Tuning a minibinder against a DUF2004 domain

An isoleucine in a loop near the target's N-terminus was the landmark of this site, lying beside aromatic strands and acidic patches. The target was a DUF2004 domain-containing protein from Actinomycetes, and the binder was an 84-residue helical miniprotein. All structures and binding outcomes here were computed rather than measured.

Target sequence: MTMEHDFFGILGSDDAGEVYWSETAELGDQDIEIDLSSPDEDSVTSEALDIAAAMINNIEDLDSAARESLVAELTTKATPTSTYIDQHVEEMDPEALADAIIWDSGDQQIDFLRSLRLQRVGFHPHHTGGDEHFALLEYSISPDDTDSLLIVAIDINGDTVQISIEN

Starting binder: SKEEKLEEKEKGMTPRQRRRYRERLKGMQPHLELYLKALADTEISEVNFKHMLRLAKELGEAGLLTDEMRERAERITRKYERQQ

Predicted structure:
């Protein structure tokens, strides 16, 4: 049986029961990757797909909400957000760092976070519980200069439930 | 050649970008096959037609679209145009 959705079209892969979809989208002046996946189509409802489609259609708002969560984390020390900033300020080539940051506020942490480049949004429509990772937003200060990512996990209700670093 | 097309598309990618691109391509071939089978025998929606074309375009740019897949996609395109 083929799963189909008004936004995603025909979903699937040649593996029995897996769901996969991907697309490149524009955010500002750069392309981002958006994908949706589940290991089990029986755990994916049309309602979850409707919510993912709505988030994709409003990807700028999703990005803005995730960035607000990163900024909010700055009020607490020793968080993934502050750790990601400190690591790159200390260890990244100073010329590369200077080129990556758009300096316009006078606050280094704020300008760093505003200069993050969203690389990918991954949707997991089988993760529908509160505190589950329904959407993962992956940020990099400079994808050409670091493999490290700052990741914001958002649940199906649109609430940030985890911020983490992937090296 | 197929290898030359893939190398040209990957030019300038970081190792992480290249891994992700290759993983995405790996899923696109079976996904296009799913469209080609489904749309041959059913009414073709605009959403499904656009997704099929996008998959075919990306696979073609990477050198991974076989002549057989191209011919099937062309038949579906003619069918869709007749439905319009």
């Amino acid at each position: 049986m083929t799963m189909e959705h008004d936004f995603f079209g025909i979903l699937g892969s040649d593996d029995a029961g897996e769901v996969y979809w991907s697309e490149t989208a524009e955010l500002g002046d750069q392309d981002i990757e958006i994908d949706l996946s589940s290991p089990d189509e029986d755990s994916v409802t049309s309602e979850a797909l409707d919510i993912a489609a709505a988030m994709i259609n409003n990807i700028e708002d999703l990005d803005s909400a995730a960035r607000e969560s990163l900024v909010a984390e700055l009020t607490t020390k020793a968080t993934p957000t502050s750790t990601y900033i400190d690591q790159h300020v200390e260890e990244m080539d100073p010329e590369a760092l200077a080129d990556a940051i758009i300096w316009d506020s006078g606050d280094q942490q704020i300008d760093f976070l505003r200069s993050l480049r969203l690389q990918r949004v991954g949707f997991h429509p089988h993760h529908t519980g509160g505190d589950e990772h329904f959407a993962l937003l992956e940020y990099s200060i400079s994808p050409d200069d670091t493999d490290s990512l700052l990741i914001v996990a958002i649940d199906i209700n649109g609430d940030t439930v985890q911020i983490s670093i992937e090296n | 050649s197929k290898e030359e097309k893939l190398e040209e598309k990957e030019k300038g990618m970081t190792p992480r970008q290249r891994r992700r691109y290759r993983e995405r391509l790996k899923g696109m071939q079976p996904h296009l096959e799913l469209y080609l089978k489904a749309l041959a025998d059913t009414e073709i929606s605009e959403v499904n037609f656009k997704h099929m074309l996008r998959l075919a375009k990306e696979l073609g740019e990477a050198g991974l679209l076989t002549d057989e897949m191209r011919e099937r996609a062309e038949r579906i395109t003619r069918k869709y145009e007749r439905q319009q």

That isoleucine, target I10, initially met the binder's second and third helices. Each variant carried mutations made in the parent, the best binder so far, and was compared with it.

Variant 1 was Y35W+V47T. Y35, in helix 2, had packed against target I10 and hydrogen-bonded to its backbone, while V47, in helix 3, grazed the target loop from D6 to G9. Once these mutations were made, the predicted grip was far looser, and the parent stayed. No reliable pose emerged, so crowding by the larger tryptophan was only a guess.

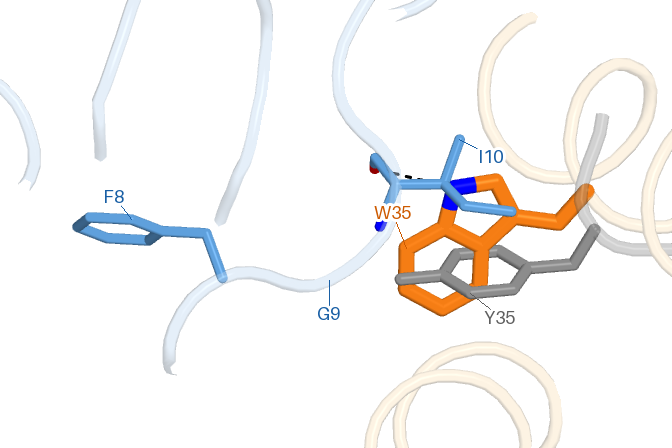
Y35W is shown beside target F8, G9 and I10, with the old side chain gray, the new one orange and target residues blue. The close-ups each come from a single predicted structure, whose polar contacts are dashed; the text goes by what most predictions agree on, which may be fewer bonds.

Variant 2, Y35F+A38Y, removed the hydroxyl from that same tyrosine and enlarged A38, which had brushed target I10. With both present, the modelled hold loosened greatly, and the pair was dropped. Again the pose was uncertain. Two aromatic rings may have been too much beside I10.

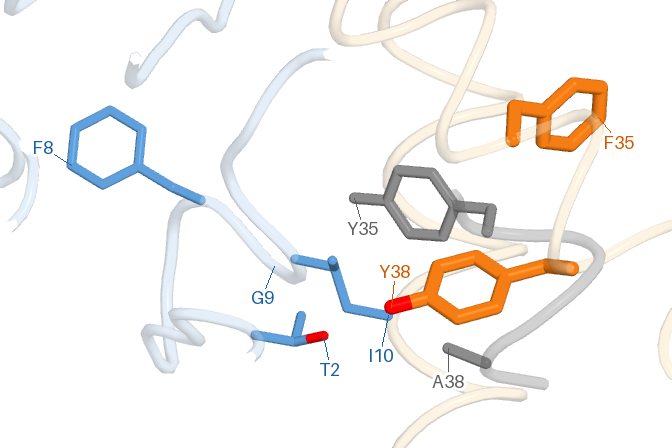
Y35F+A38Y is laid onto the earlier design's pose near target T2, F8, G9 and I10.

Variant 3, P30G+Y35N, replaced Y35 along with a helix 2 proline that had skimmed target D14. When these were introduced, predicted binding improved greatly, making this the parent. G30 had no steady contact and N35 only grazed I10, but binder H31 now packed on target W21, and binder T14 engaged target D147. Removing a proline or a bulky ring may have let the helix settle.

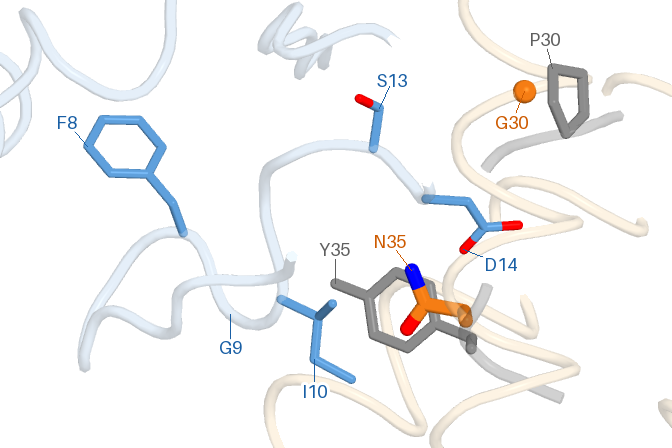
P30G+Y35N is shown near target I10, S13 and D14.

Variant 4 was R20W+N48I. R20, in helix 2, had formed a salt bridge with target E138 while lying against the like-charged target R120. N48, in helix 3, had hydrogen-bonded to target E4 and the I10 backbone. This sequence was predicted to bind far more loosely and was discarded. No dependable pose resulted, but neither hydrophobic replacement could have reproduced those polar interactions.

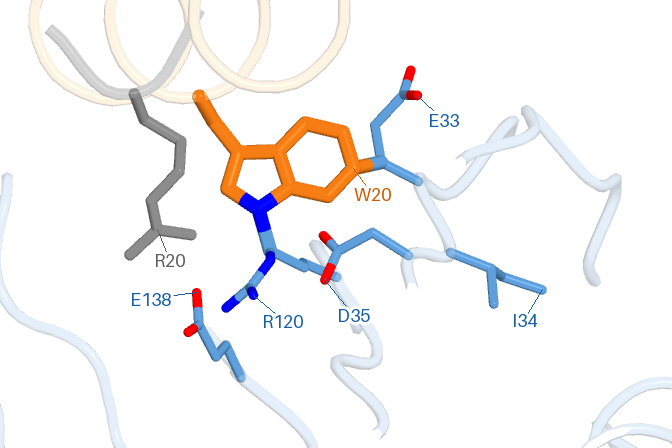
R20W is shown among target E33, D35, R120 and E138.

Variant 5, M28Q+A38V, changed helix 2 residues with only glancing contacts, M28 at target Y20 and S22, and A38 at I10. The binder was expected to grip more tightly and became the parent. Q28 hydrogen-bonded to S22, V38 packed on target T2 and I10, and binder H31 gained packing on Y20. An amide plausibly suited the serine hydroxyl, and a small branched side chain the isoleucine.

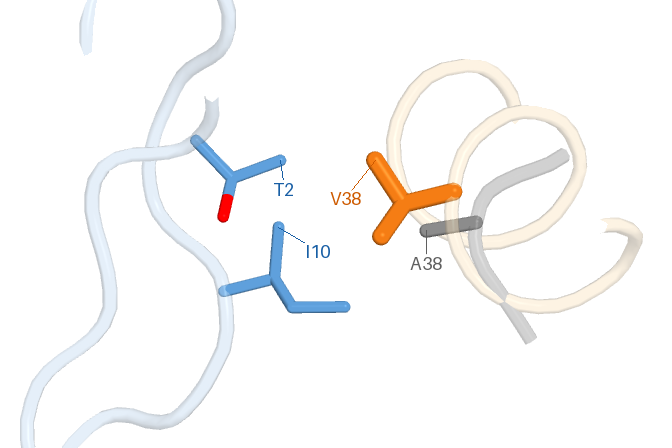
A38V is shown beside target T2 and I10.

Variant 6, Q28Y+V38G, altered the glutamine bonded to target S22 and the valine resting on target T2 and I10. The computed hold weakened sharply, so the parent stood. Y28 merely brushed Y20 and S22, and G38 had no lasting contact. Losing both the hydrogen bond and the packing probably hurt, and glycine also tends to destabilize helices.

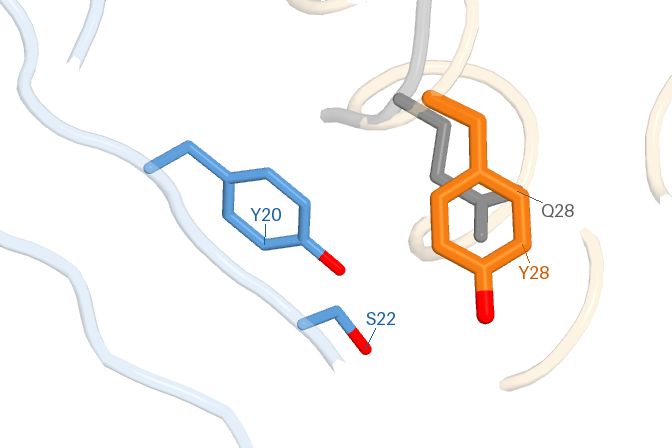
Q28Y is shown beside target Y20 and S22.

Variant 7 was T14N+L34A. T14, in a binder loop, had hydrogen-bonded to target D147, and L34, in helix 2, had lain across target I10 through S13. Predicted binding declined, and neither mutation was kept. N14 preserved the hydrogen bond, whereas A34 reached only G12 and S13. Lost hydrophobic contact with I10 and L11 seemed the likelier cause.

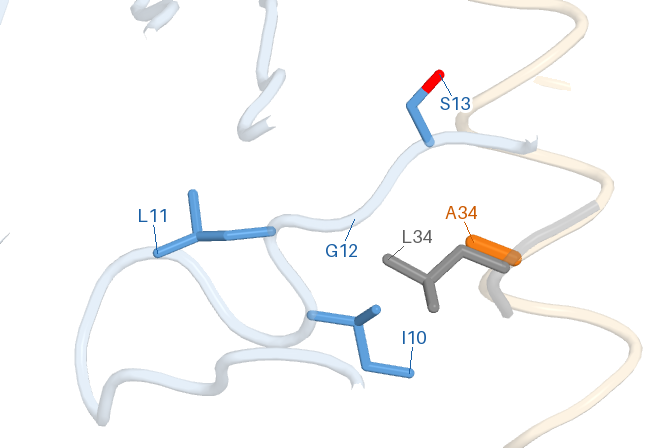
L34A is shown against target I10, L11, G12 and S13.

Variant 8 was R24F+H51Q. R24, in helix 2, had packed on target E33, and H51, in helix 3, had hydrogen-bonded to target W21 and the F8 backbone. This sequence bound far more loosely in the prediction and was set aside. F24 packed on S22 and E33, while Q51 kept W21 but traded F8 for the I10 backbone. Removing a positive charge beside E33, or releasing F8, may have been costly.

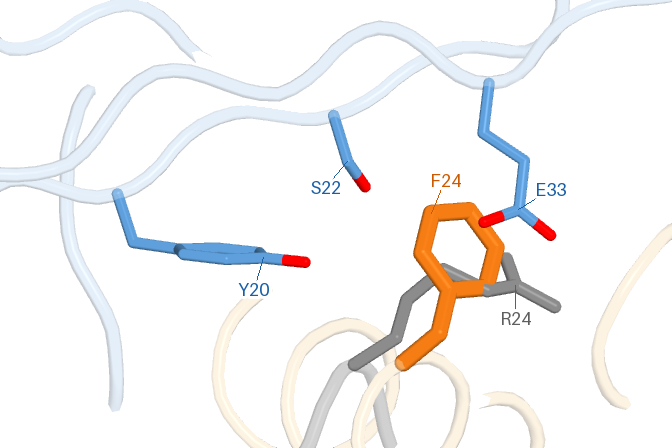
R24F is shown near target Y20, S22 and E33.

Variant 9, R24T+H31Y, changed the arginine on target E33 and the helix 2 histidine that packed on target Y20 and W21 and bonded to the I10 backbone. The modelled grip became much looser, leaving the parent in place. Y31 retained those contacts, but binder T24 hardly reached E33, and binder Q28 lost target S22. The shorter threonine or the larger ring could have unsettled the helix.

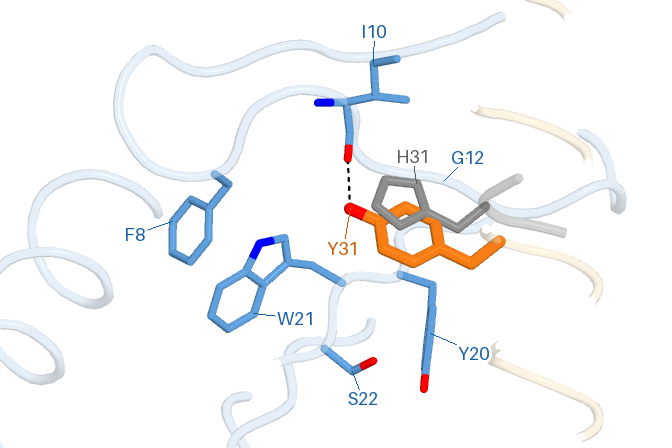
H31Y is shown among target I10, G12, Y20 and W21.

Variant 10, R24N+N35R, took the arginine away from target E33 and put one where N35 had grazed target I10. With this pair present, the predicted hold slackened greatly, and it was dropped. No trustworthy pose was available to explain why, although the result fitted a preference for arginine at 24 and a smaller residue at 35.

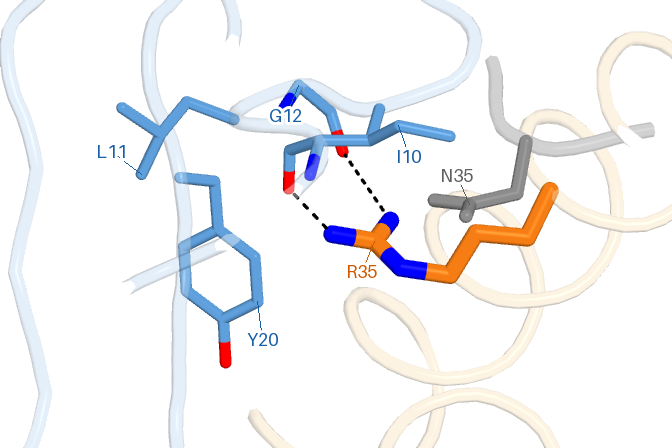
N35R is shown near target I10, L11, G12 and Y20.

Variant 11 was R16V+L34D. R16, in helix 2, had formed a salt bridge and backbone hydrogen bond with target D147 and packed on target L149, while L34 covered target I10 through S13. Computed binding fell steeply, and the parent remained. V16 only packed on D147. D34 hydrogen-bonded to S13 but left I10 and L11, and the new bond apparently could not offset the lost charge pairing and packing.

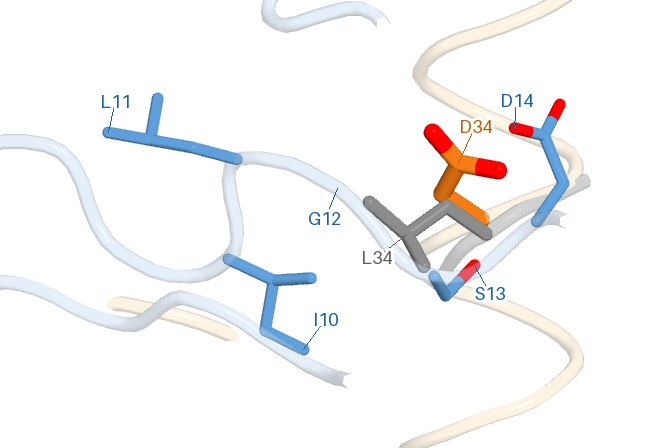
L34D is shown beside target I10, L11, G12 and S13.

Variant 12, R24N+L39K, replaced the arginine on target E33 and a helix 2 leucine packed on target I10. The sequence was predicted to bind much more loosely and was not kept. N24 hydrogen-bonded to target Y20 and E33, and K39 formed a salt bridge with target E4. However, the pose shifted and packing by binder R16, H31 and L34 was partly lost, which may have outweighed the gains.

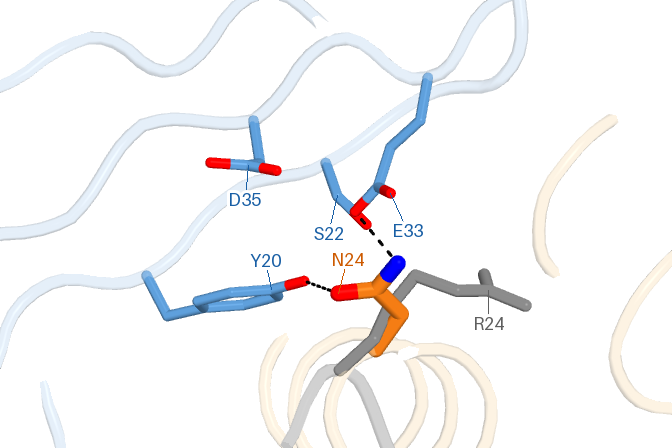
R24N is shown among target Y20, S22, E33 and D35.

Variant 13 was Q17R+H51N. Q17, in helix 2, had skimmed target P143 and D147, while H51 had engaged target F8 and W21. Once these mutations were made, the expected grip tightened, and this became the parent. R17 formed a salt bridge with target D144, and N51 kept the F8 backbone bond that Q51 had lost. Added positive charge probably suited that acidic loop, though the mutations were never separated.

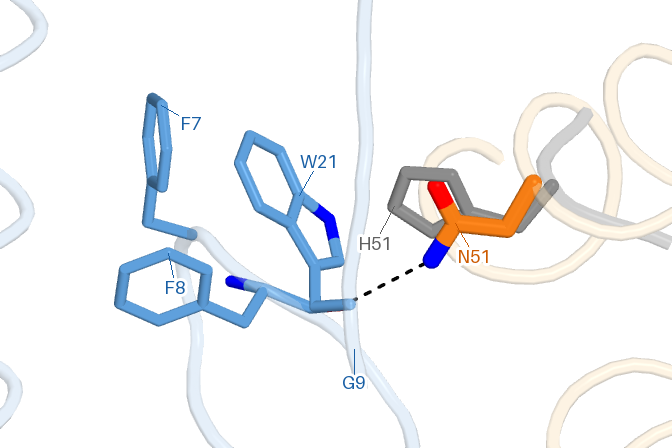
H51N is shown near target F7, F8, G9 and W21.

Variant 14, L39Q+N48S, changed two residues packed on target I10, with N48 also bonded to its backbone and to target E4. The modelled hold was about the same, so the parent was retained. Q39 still packed on I10, and S48 reproduced the asparagine's hydrogen bonds, suggesting that a small polar side chain sufficed there.

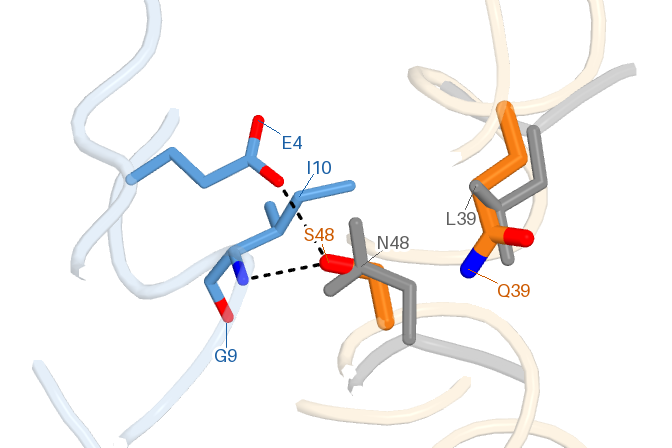
L39Q+N48S is shown beside target E4, G9 and I10.

Variant 15, G27V+G30Y, enlarged two helix 2 glycines. G27 had grazed target Y20, and G30 had no steady partner. Predicted binding declined sharply, and both mutations were discarded. V27 packed on Y20 and Y30 brushed target S13 and D14, but binder H31 lost W21, L34 lost L11, and R16 lost its salt bridge. The added bulk may have propped the helix away.

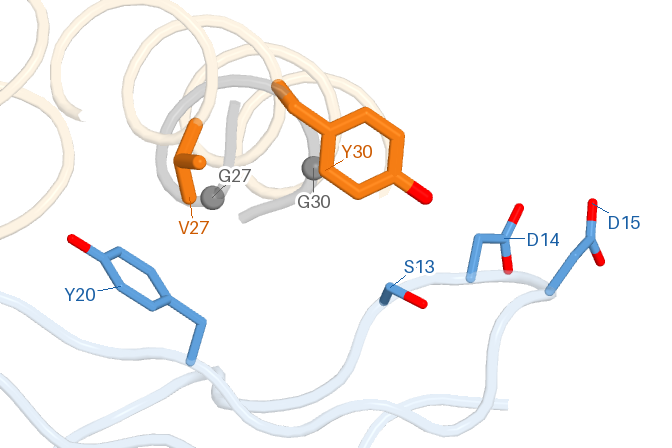
G27V+G30Y is shown near target S13, D14, D15 and Y20.

Variant 16 was R16E+H31F. R16 had paired with target D147, and H31 had hydrogen-bonded to the target backbone at I10 and Y20. This sequence was computed to bind far more loosely, and the parent stood. E16 put a negative charge against D147, while F31 still packed on Y20 and W21 but made no hydrogen bonds. Either repulsion or the lost bonds could have been responsible.

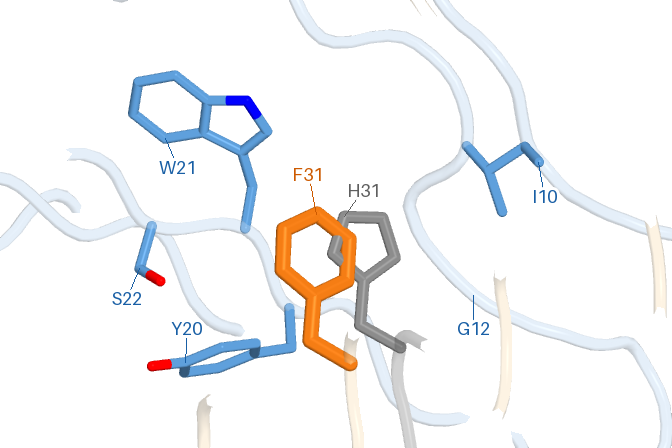
H31F is shown among target I10, Y20, W21 and S22.

The best design was variant 13, carrying Q17R+M28Q+P30G+Y35N+A38V+H51N. It was predicted to bind far better than the starting binder, with a confidently modelled interface.

Final binder: SKEEKLEEKEKGMTPRRRRRYRERLKGQQGHLELNLKVLADTEISEVNFKNMLRLAKELGEAGLLTDEMRERAERITRKYERQQ

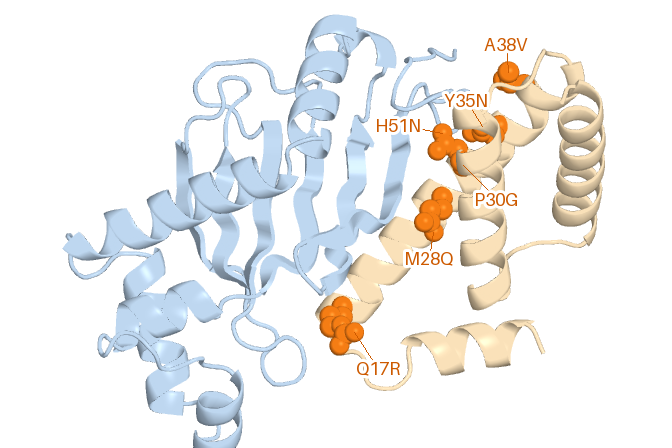
The final complex shows the target in pale blue, the binder in pale orange and side chains differing from the start as orange spheres.

Because mutations always came in pairs, each positional preference remained an inference. Around target I10, the predictions favored hydrophobic packing from binder L34 and V38, with leucine or glutamine at 39. They favored polar side chains nearby: H31 against target Y20 and W21, Q28 at S22, asparagine or serine at 48 for E4 and the I10 backbone, and N51 for the F8 backbone.

The target's acidic surface was best matched by binder arginines, with R16 at D147, R17 at D144, R20 at E138 and E166, and R24 at E33. Binder R54 also paired with target E23 but was never varied. The predictions argued against replacing R16, R20 or R24, shortening L34, putting a larger ring at 31, or adding bulk at 27, 30 and 35.